Nanobody design against a DUF86 domain-containing protein

The target is a DUF86 domain-containing protein from Limnospira, or possibly one domain of it. Its site is mostly helical, including stretches from the twenties to the forties and around position seventy, with adjoining loops.

Target sequence: MAKDKQALIDILKAIQQIISYVEDIKKEDLQQDDEKQAAILYRIIIVGEATKRLSPEFRQQYPMIPWREMAGLRDVAWH

Starting nanobody: QVQLVESGGGLVQAGGSLRLSCAVSGRTFPLYASGWFRQAPGKEREFVAGISITGFTTYVADSAKGRFTISRDNAKNSVYLQMDSLKPEDTALYYCAALFLPLLGFGRREEEYDYWGQGTQVTVSS

In silico complex, binder last:
């Protein structure tokens, strides 16, 4: 339970950081901003890594959440 | 900005196979979902297949279900469309498209996509 709670906190913090990068900028401008895109990508990887730390029991309580897609985010930028 | 270049099209007999490739430029390719569309002469462009940024969620249109497979390789900045059991009605100009920061894994409508390739021709003879 404490491990699941910390993983969820890490996920929510990373999502909040991604939101903060996108809320004040137009999509077209963000698409040309390599530094912000890299920052977003880093947080997306954090979401994936933290999702992998969630227990199977916690994830089973919320079957509507696409846990496999979220966990796969950890590996999207491997290179 | 992102550039897409399709390849792998050509002439093939019915029942044959082709593999289309889409090379995507840019360091942030992992932030883009991808899709394949096609346009036959005299018809509107139609959605063929889509793939999420992770590659785990895919969709193939009913007309190609069981015959086409979409995949991606983020290490190679590439998206692929494996086309098997080709039919004359698959004859079309095939376009690769990319969607920045998708809400639902990928889009099914052409107006949702941000970047487009120039297309690669697939011609299936009887």
């Amino acid at each position: 339970m404490a491990k699941d709670k910390q993983a969820l906190i890490d996920i929510l913090k990373a999502i909040q950081q991604i939101i903060s990068y996108v809320e004040d900028i137009k999509k077209e401008d963000l698409q040309q901003d390599d530094e912000k895109q890299a920052a977003i990508l880093y947080r997306i990887i954090i979401v994936g890594e933290a999702t992998k730390r969630l227990s199977p029991e916690f994830r089973q309580q919320y079957p509507m959440i696409p846990w496999r897609e979220m966990a796969g985010l950890r590996d999207v930028a491997w290179h | 900005q992102v550039q897409l270049v399709e390849s792998g099209g050509g002439l093939v007999q019915a029942g044959g196979s082709l593999r289309l490739s889409c090379a995507v430029s840019g360091r942030t390719f992992p932030l883009y979902a991808s899709g394949w569309f096609r346009q036959a002469p005299g018809k509107e462009r139609e959605f063929v297949a889509g793939i999420s940024i992770t590659g785990f969620t895919t969709y193939v249109a009913d007309s190609a279900k069981g015959r086409f497979t979409i995949s991606r390789d983020n290490a190679k900045n590439s998206v692929y469309l494996q086309m098997d059991s080709l039919k004359p009605e698959d004859t079309a100009l095939y376009y690769c498209a990319a969607l920045f920061l998708p809400l639902l894994g990928f889009g099914r409508r052409e107006e949702e996509y941000d970047y487009w390739g120039q297309g690669t021709q697939v011609t299936v003879s009887s």

Numbering runs sequentially along each chain, without an antibody scheme. All structures and binding outcomes here are computer predictions, not measurements. Each round edits the nanobody and compares it with the reference, the best design so far.

Problem 1. Binder Leu31 (CDR1) packs against target Gln37 and Leu41, Tyr32 grazes target Gln31, and Ser52 (CDR2) hydrogen-bonds to target Glu69. Good or bad for predicted binding: L31F+Y32R+S52R?

Solution. Bad. The variant finds no reliable placement. Larger side chains at 31 and 52 may crowd the interface.

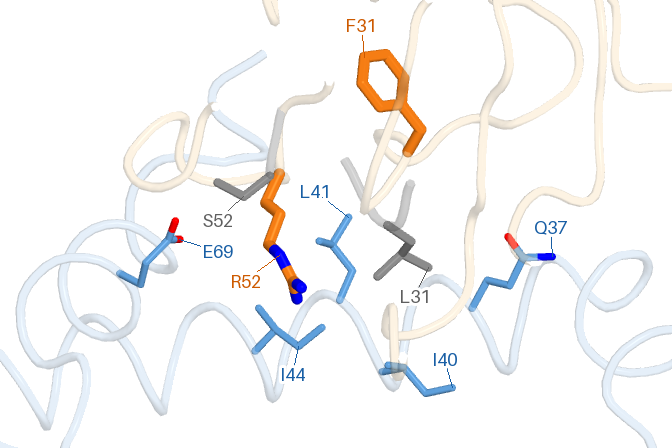
L31F+S52R laid onto the earlier pose near target Gln37, Leu41 and Glu69, with old side chains gray, new ones orange and target residues blue. Only one of the repeated predictions is pictured each time, with dashes for its possible hydrogen bonds; the text goes by what most predictions agree on, which may be fewer bonds.

Problem 2. Binder Pro30 (CDR1) rests on target Val76 and Ala77. Is the nanobody predicted to bind better with P30A?

Solution. No, about the same, and the reference stands. Ala30 keeps only Val76, while binder Leu101 gains target Ile40. The proline ring seems dispensable.

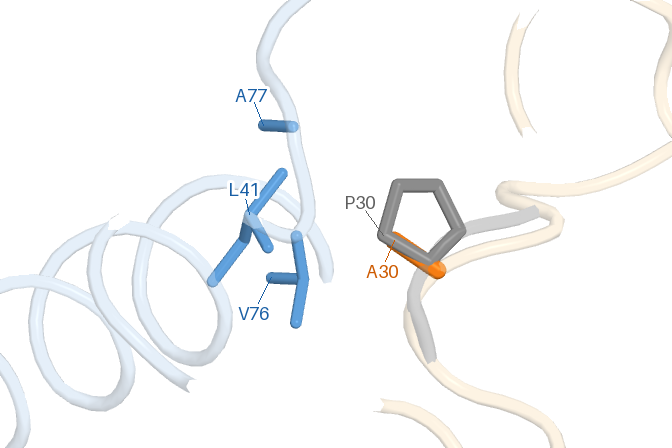
P30A beside target Val76 and Ala77.

Problem 3. Binder Thr54 and Thr57 (CDR2) hydrogen-bond to target Glu69, and Thr54 also packs on Gly72, Leu73 and Val76. Binder Phe100 (CDR3) lies against target Lys27, Leu30, Gln31 and Gln37. Is predicted binding enhanced by T54S+T57S+F100S?

Solution. No, diminished, with no convincing pose. Serine retains the threonines' hydroxyls, but losing their methyl groups and the phenyl ring probably removes too much packing.

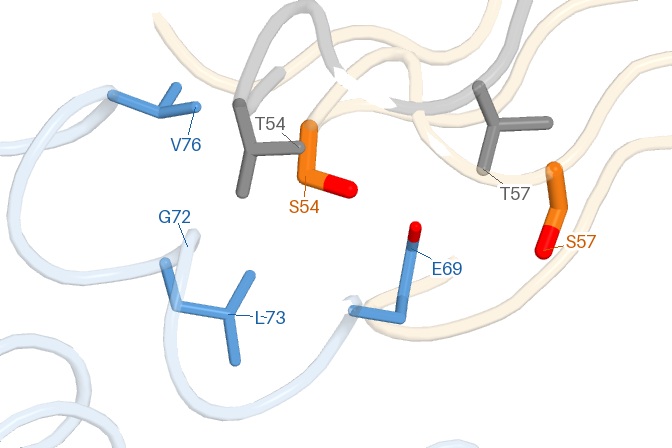
T54S+T57S near target Glu69, Gly72, Leu73 and Val76.

Problem 4. Binder Thr28 (CDR1) touches and hydrogen-bonds to target Gln37. Should T28F be considered a predicted downgrade from the reference?

Solution. No, an upgrade, and it becomes the reference. Phe28 spreads across target Asp34, Gln37 and Ala38, and binder Leu101 picks up target Ile40. Covering more of the helix apparently outweighs the lost hydrogen bond.

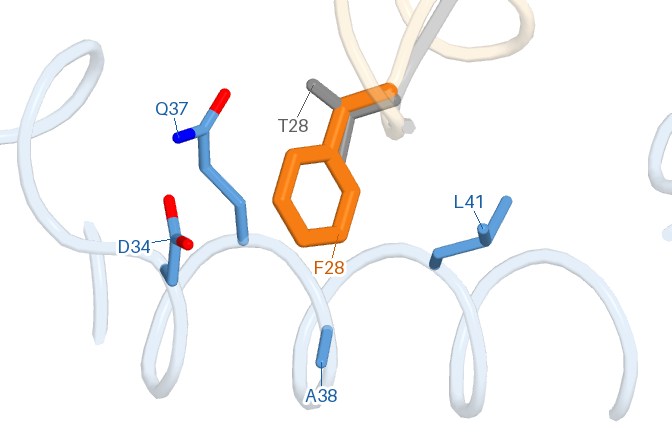
T28F with target Asp34, Gln37, Ala38 and Leu41.

Problem 5. Binder Ile53 (CDR2) contacts target Leu73 and Val76. In CDR3, Phe100 contacts target Lys27, Leu30 and Gln31, and Leu104 target Pro66. Good or bad for predicted binding: I53V+F100Y+L104F?

Solution. Neither, so the edits are dropped. Tyr100 adds hydrogen bonds to target Lys27 and Gln37, and Phe104 reaches target Glu69, Met70 and Leu73. However, the shorter Val53 only brushes its partners, so gains and losses may cancel.

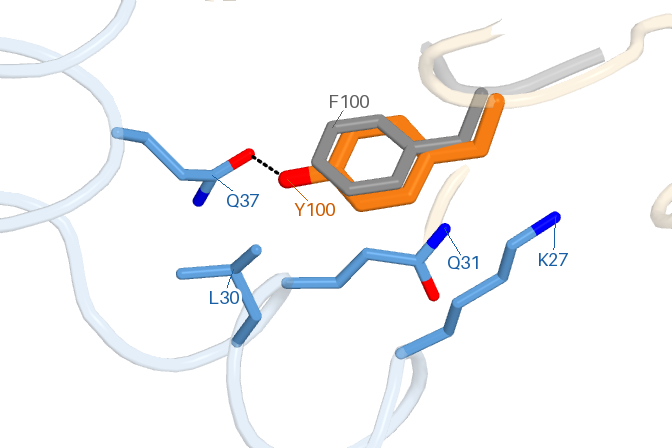
F100Y among target Lys27, Leu30, Gln31 and Gln37.

Problem 6. Binder Pro30 sits on target Val76 and Ala77, while Leu103 and Gly105 (CDR3) make no lasting contact. Is the nanobody predicted to bind better with P30A+L103I+G105S?

Solution. Yes, better, and all three edits join the reference. Ala30 keeps both partners, Ser105 stays clear, and Ile103 settles on target Ile44 and Leu73. Since P30A alone changed little earlier, this new hydrophobic packing is a plausible cause, though untested alone.

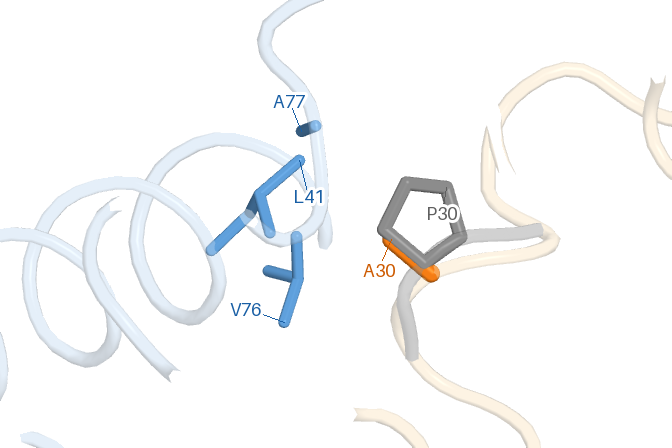
P30A near target Leu41, Val76 and Ala77.

Problem 7. Binder Phe28 covers target Asp34, Gln37 and Ala38; Ala30 meets target Val76 and Ala77; Ile103 meets target Ile44 and Leu73. Is predicted binding enhanced by F28T+A30S+I103L?

Solution. No, greatly diminished. Thr28 keeps only Gln37 and Leu103 only Ile44. Ser30 hydrogen-bonds to the Val76 backbone, but binder Asn74 loses its own bond there. Reduced packing is the likely cost.

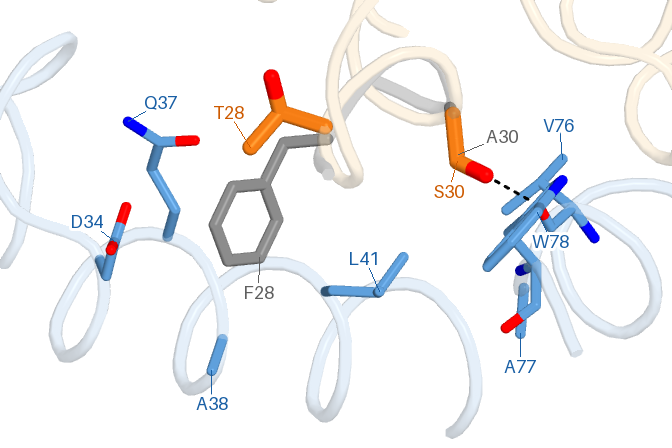
F28T+A30S with target Asp34, Gln37, Ala38, Val76 and Ala77.

Problem 8. Binder Leu31 touches target Gln37 and Leu41, Thr54 hydrogen-bonds to target Glu69, and Ile103 touches target Ile44 and Leu73. Should L31V+T54I+I103L count as a predicted downgrade?

Solution. Yes, a large one, with no dependable pose. Isoleucine lacks the hydroxyl that engages Glu69, and valine has less reach than leucine; either could contribute.

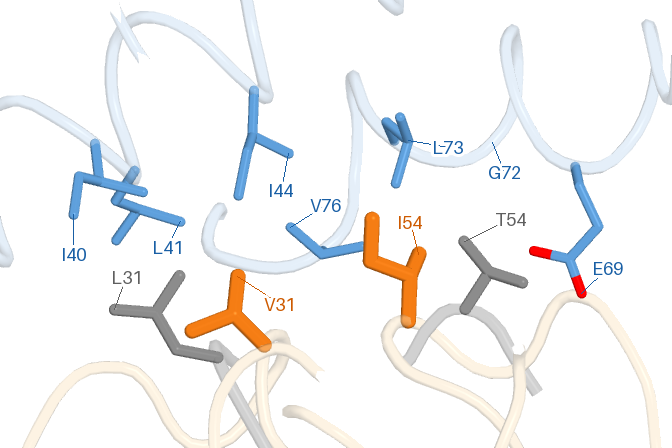
T54I+L31V laid onto the earlier pose near target Leu41, Glu69 and Leu73.

Problem 9. Binder Ala30 contacts target Val76 and Ala77, Phe56 (CDR2) covers target Arg68, Glu69 and Gly72, and Leu101 (CDR3) contacts target Ile40. Good or bad for predicted binding: A30P+F56I+L101D?

Solution. Very bad. Pro30 loses Ala77, Ile56 loses Gly72, and Asp101 leaves Ile40, while binder Ile103 slips off target Ile44. A carboxylate probably suits this nonpolar patch poorly, and isoleucine lacks a ring's flat face.

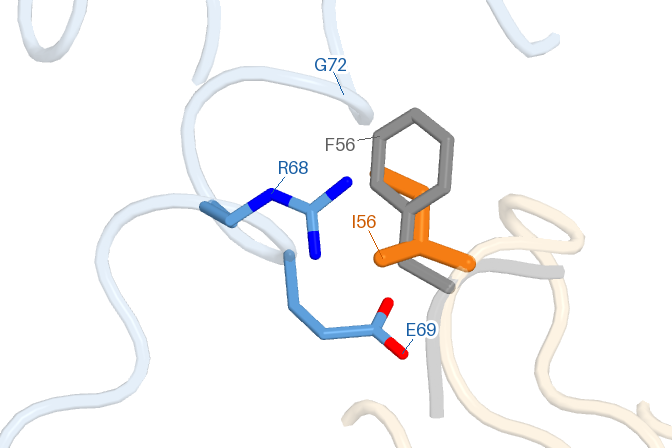
F56I beside target Arg68, Glu69 and Gly72.

Problem 10. Binder Leu31 packs on target Gln37 and Leu41, Thr57 hydrogen-bonds to target Glu69 through backbone and side chain, and Tyr115 (CDR3) grazes target Gln31. Is the nanobody predicted to bind better with L31M+T57I+Y115R?

Solution. No, much worse. Met31 adds target Ile40 and Arg115 remains marginal, but Ile57 makes no hydrogen bond, and binder Phe56 loses target Glu69 and Gly72. A loosened CDR2 may be responsible.

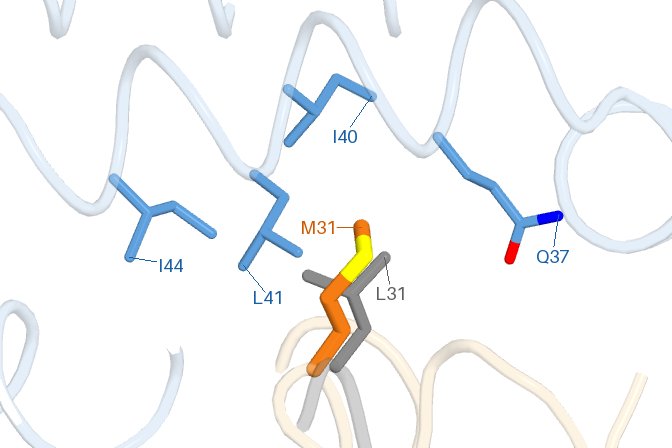
L31M with target Gln37, Ile40, Leu41 and Ile44.

Problem 11. Binder Phe56 lies over target Arg68, Glu69 and Gly72. Is predicted binding enhanced by F56H?

Solution. No, diminished. His56 retains only Arg68. Glycine leaves the helix surface exposed, and a phenyl ring probably covers it better than the smaller, more polar imidazole.

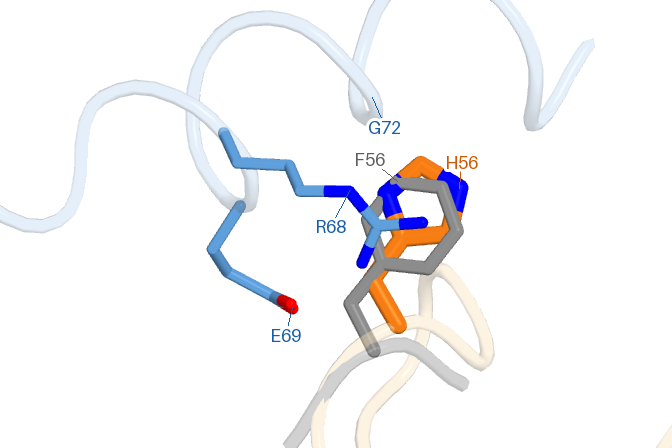
F56H next to target Arg68, Glu69 and Gly72.

Problem 12. In CDR3, binder Leu99 skims target Lys27, Pro102 has no stable contact, and Tyr115 skims target Gln31. Should L99E+P102N+Y115S be considered a predicted downgrade?

Solution. No, a large upgrade, and this is the new reference. None of the new residues holds the target steadily; binder Asp114 gains a hydrogen bond to target Gln31, and Ile53 loses target Leu73. These contacts hardly explain the gain. A changed loop shape, or attraction between binder Glu99 and target Lys27, might contribute.

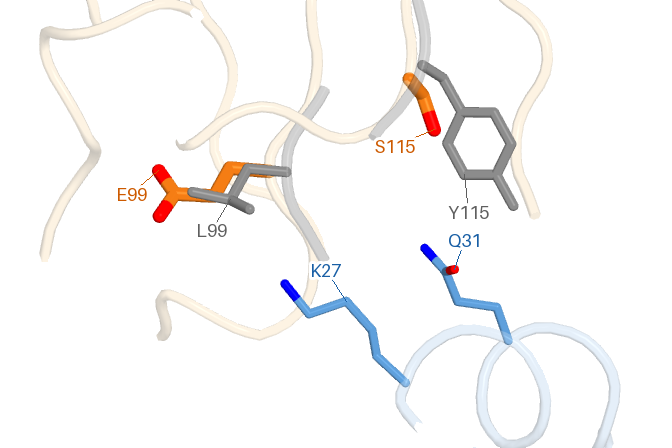
Y115S+L99E near target Lys27 and Gln31.

Problem 13. Binder Phe56 covers target Arg68, Glu69 and Gly72, and Phe100 covers target Lys27, Leu30, Gln31 and Gln37. Binder Asp114 (CDR3) forms a salt bridge with that lysine and hydrogen-bonds to Gln31. Good or bad for predicted binding: F56Y+F100G+D114Y?

Solution. Bad. Tyr56 preserves the ring's contacts, but Gly100 makes none, and Tyr114 merely packs on target Lys27 and Glu28. The CDR3 losses are the likelier explanation.

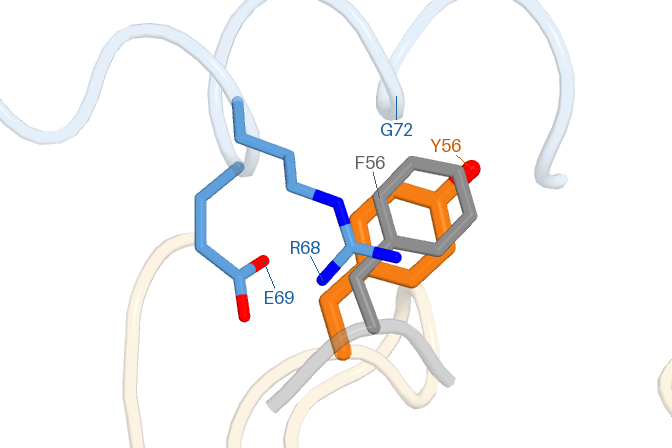
F56Y against target Arg68, Glu69 and Gly72.

Problem 14. Binder Arg27 (CDR1) forms a salt bridge with target Asp34. Is the nanobody predicted to bind better with R27Q?

Solution. No, about the same, so arginine stays. Gln27 scarcely reaches Asp34. The bridge evidently adds little, perhaps because water competes for both charges.

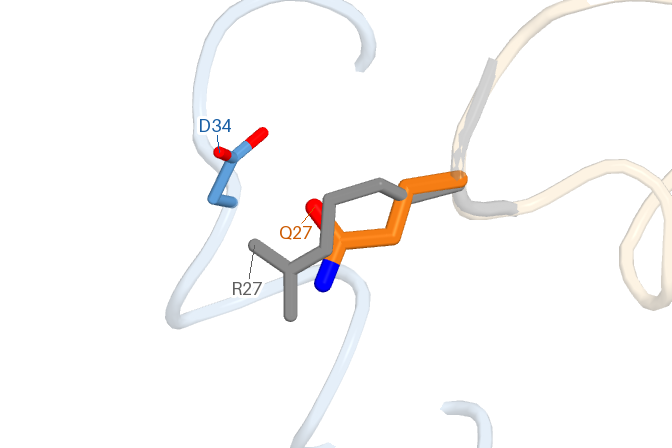
R27Q beside target Asp34.

Problem 15. Binder Ile53 touches target Val76, Thr54 hydrogen-bonds to target Glu69 beside Gly72 and Leu73, and Phe56 covers target Arg68, Glu69 and Gly72. Is predicted binding enhanced by I53F+T54R+F56S?

Solution. No, sharply diminished, and no credible pose emerges. Arginine could pair with glutamate in principle, but is probably too bulky for this snug position, while Ser56 gives up the ring.

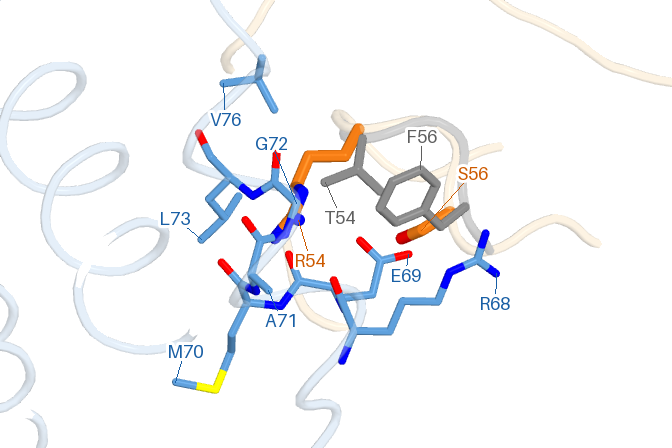
T54R+F56S laid onto the earlier pose near target Arg68, Glu69, Gly72 and Leu73.

Problem 16. Binder Phe28 contacts target Asp34, Gln37 and Ala38, Phe56 contacts target Arg68, Glu69 and Gly72, and Thr57 hydrogen-bonds to that glutamate. Should F28W+F56A+T57P count as a predicted downgrade?

Solution. Yes, a downgrade. Trp28 adds a hydrogen bond to Asp34 and reaches target Leu41, but Ala56 and Pro57 only graze Glu69, and binder Ser52 loses its bond there. Proline has neither a hydroxyl nor a backbone NH to donate, so CDR2 losses may mask any benefit of tryptophan.

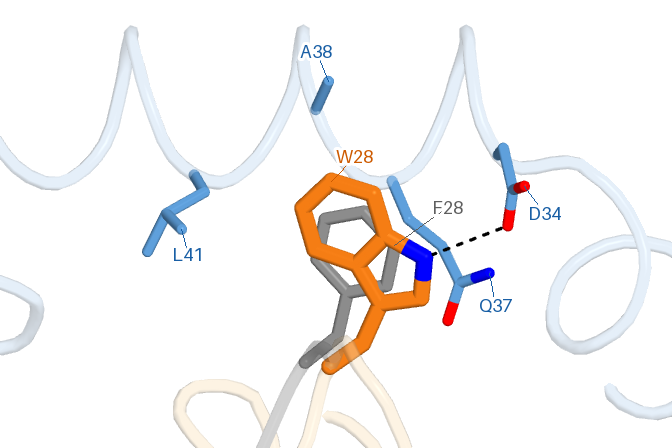
F28W with target Asp34, Gln37, Ala38 and Leu41.

Problem 17. Binder Phe28 spans target Asp34, Gln37 and Ala38, Ala30 touches target Val76, and Leu104 touches target Glu69 and Met70. Good or bad for predicted binding: F28T+A30P+L104F?

Solution. Very bad. Thr28 retreats to Gln37, Pro30 adds target Ala77, and Phe104 trades Glu69 for target Pro66. Binder Arg27 loses its salt bridge and Ile103 loses target Ile44. Given round 4, removing the ring at 28 probably contributes.

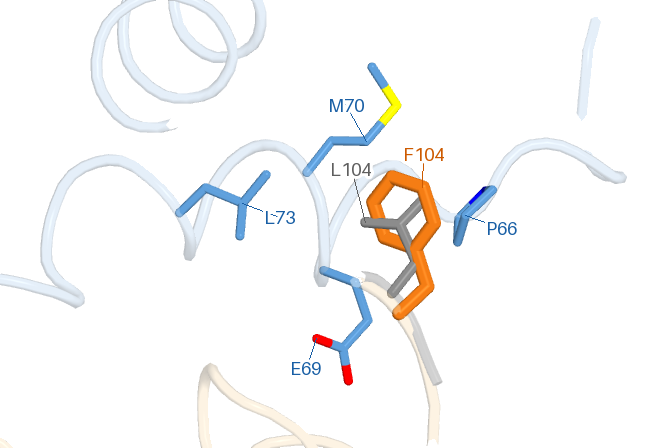
L104F among target Pro66, Glu69, Met70 and Leu73.

Problem 18. Binder Ser52 hydrogen-bonds to target Glu69, Ile103 packs on target Ile44 and Leu73, and Leu104 on target Glu69 and Met70. Is the nanobody predicted to bind better with S52L+I103L+L104Q?

Solution. No, far worse. All three positions lose steady contact. Leucine cannot replace serine's hydrogen bond, and the CDR3 edits probably weaken the hydrophobic fit.

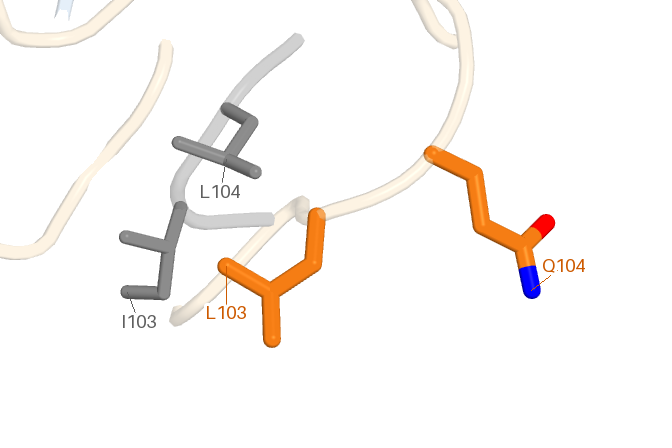
L104Q+I103L, with the old binder laid onto the new pose and no target residue close enough to draw.

The best design comes from round 12 and carries T28F+P30A+L99E+P102N+L103I+G105S+Y115S. It is predicted to bind far better than the start, with a confidently modelled interface.

Final nanobody: QVQLVESGGGLVQAGGSLRLSCAVSGRFFALYASGWFRQAPGKEREFVAGISITGFTTYVADSAKGRFTISRDNAKNSVYLQMDSLKPEDTALYYCAAEFLNILSFGRREEEYDSWGQGTQVTVSS

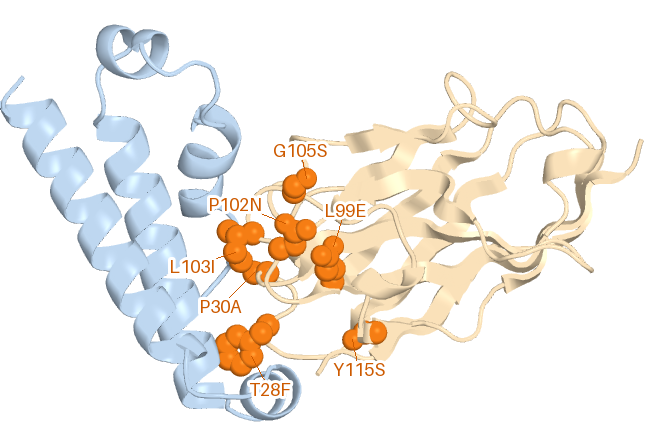
The final complex, with the target pale blue, the binder pale orange and side chains that differ from the start as orange spheres.

The predictions favor aromatic rings at binder 28, over target Asp34, Gln37 and Ala38, and at binder 56, over target Arg68, Glu69 and Gly72. Single edits support phenylalanine at both. Binder Arg27 and the choice of proline or alanine at 30 matter little in isolation.

Combined edits give less certain guidance. They favor small hydroxyl side chains at binder 52, 54 and 57 around target Glu69, and nonpolar ones elsewhere: Leu31 against target Leu41, Ile103 against target Ile44 and Leu73, and Leu104 against target Met70. Near target Lys27 and Gln31, they favor a ring at binder 100 and an acid at 114. Polar residues at binder 99, 102 and 115 are favored as a set, for unclear reasons.

The changes to avoid, by these predictions, are stripping away the rings, replacing the hydroxyls around Glu69 with bulky or nonpolar groups, and probably returning binder 103 to leucine or putting an acid at 101.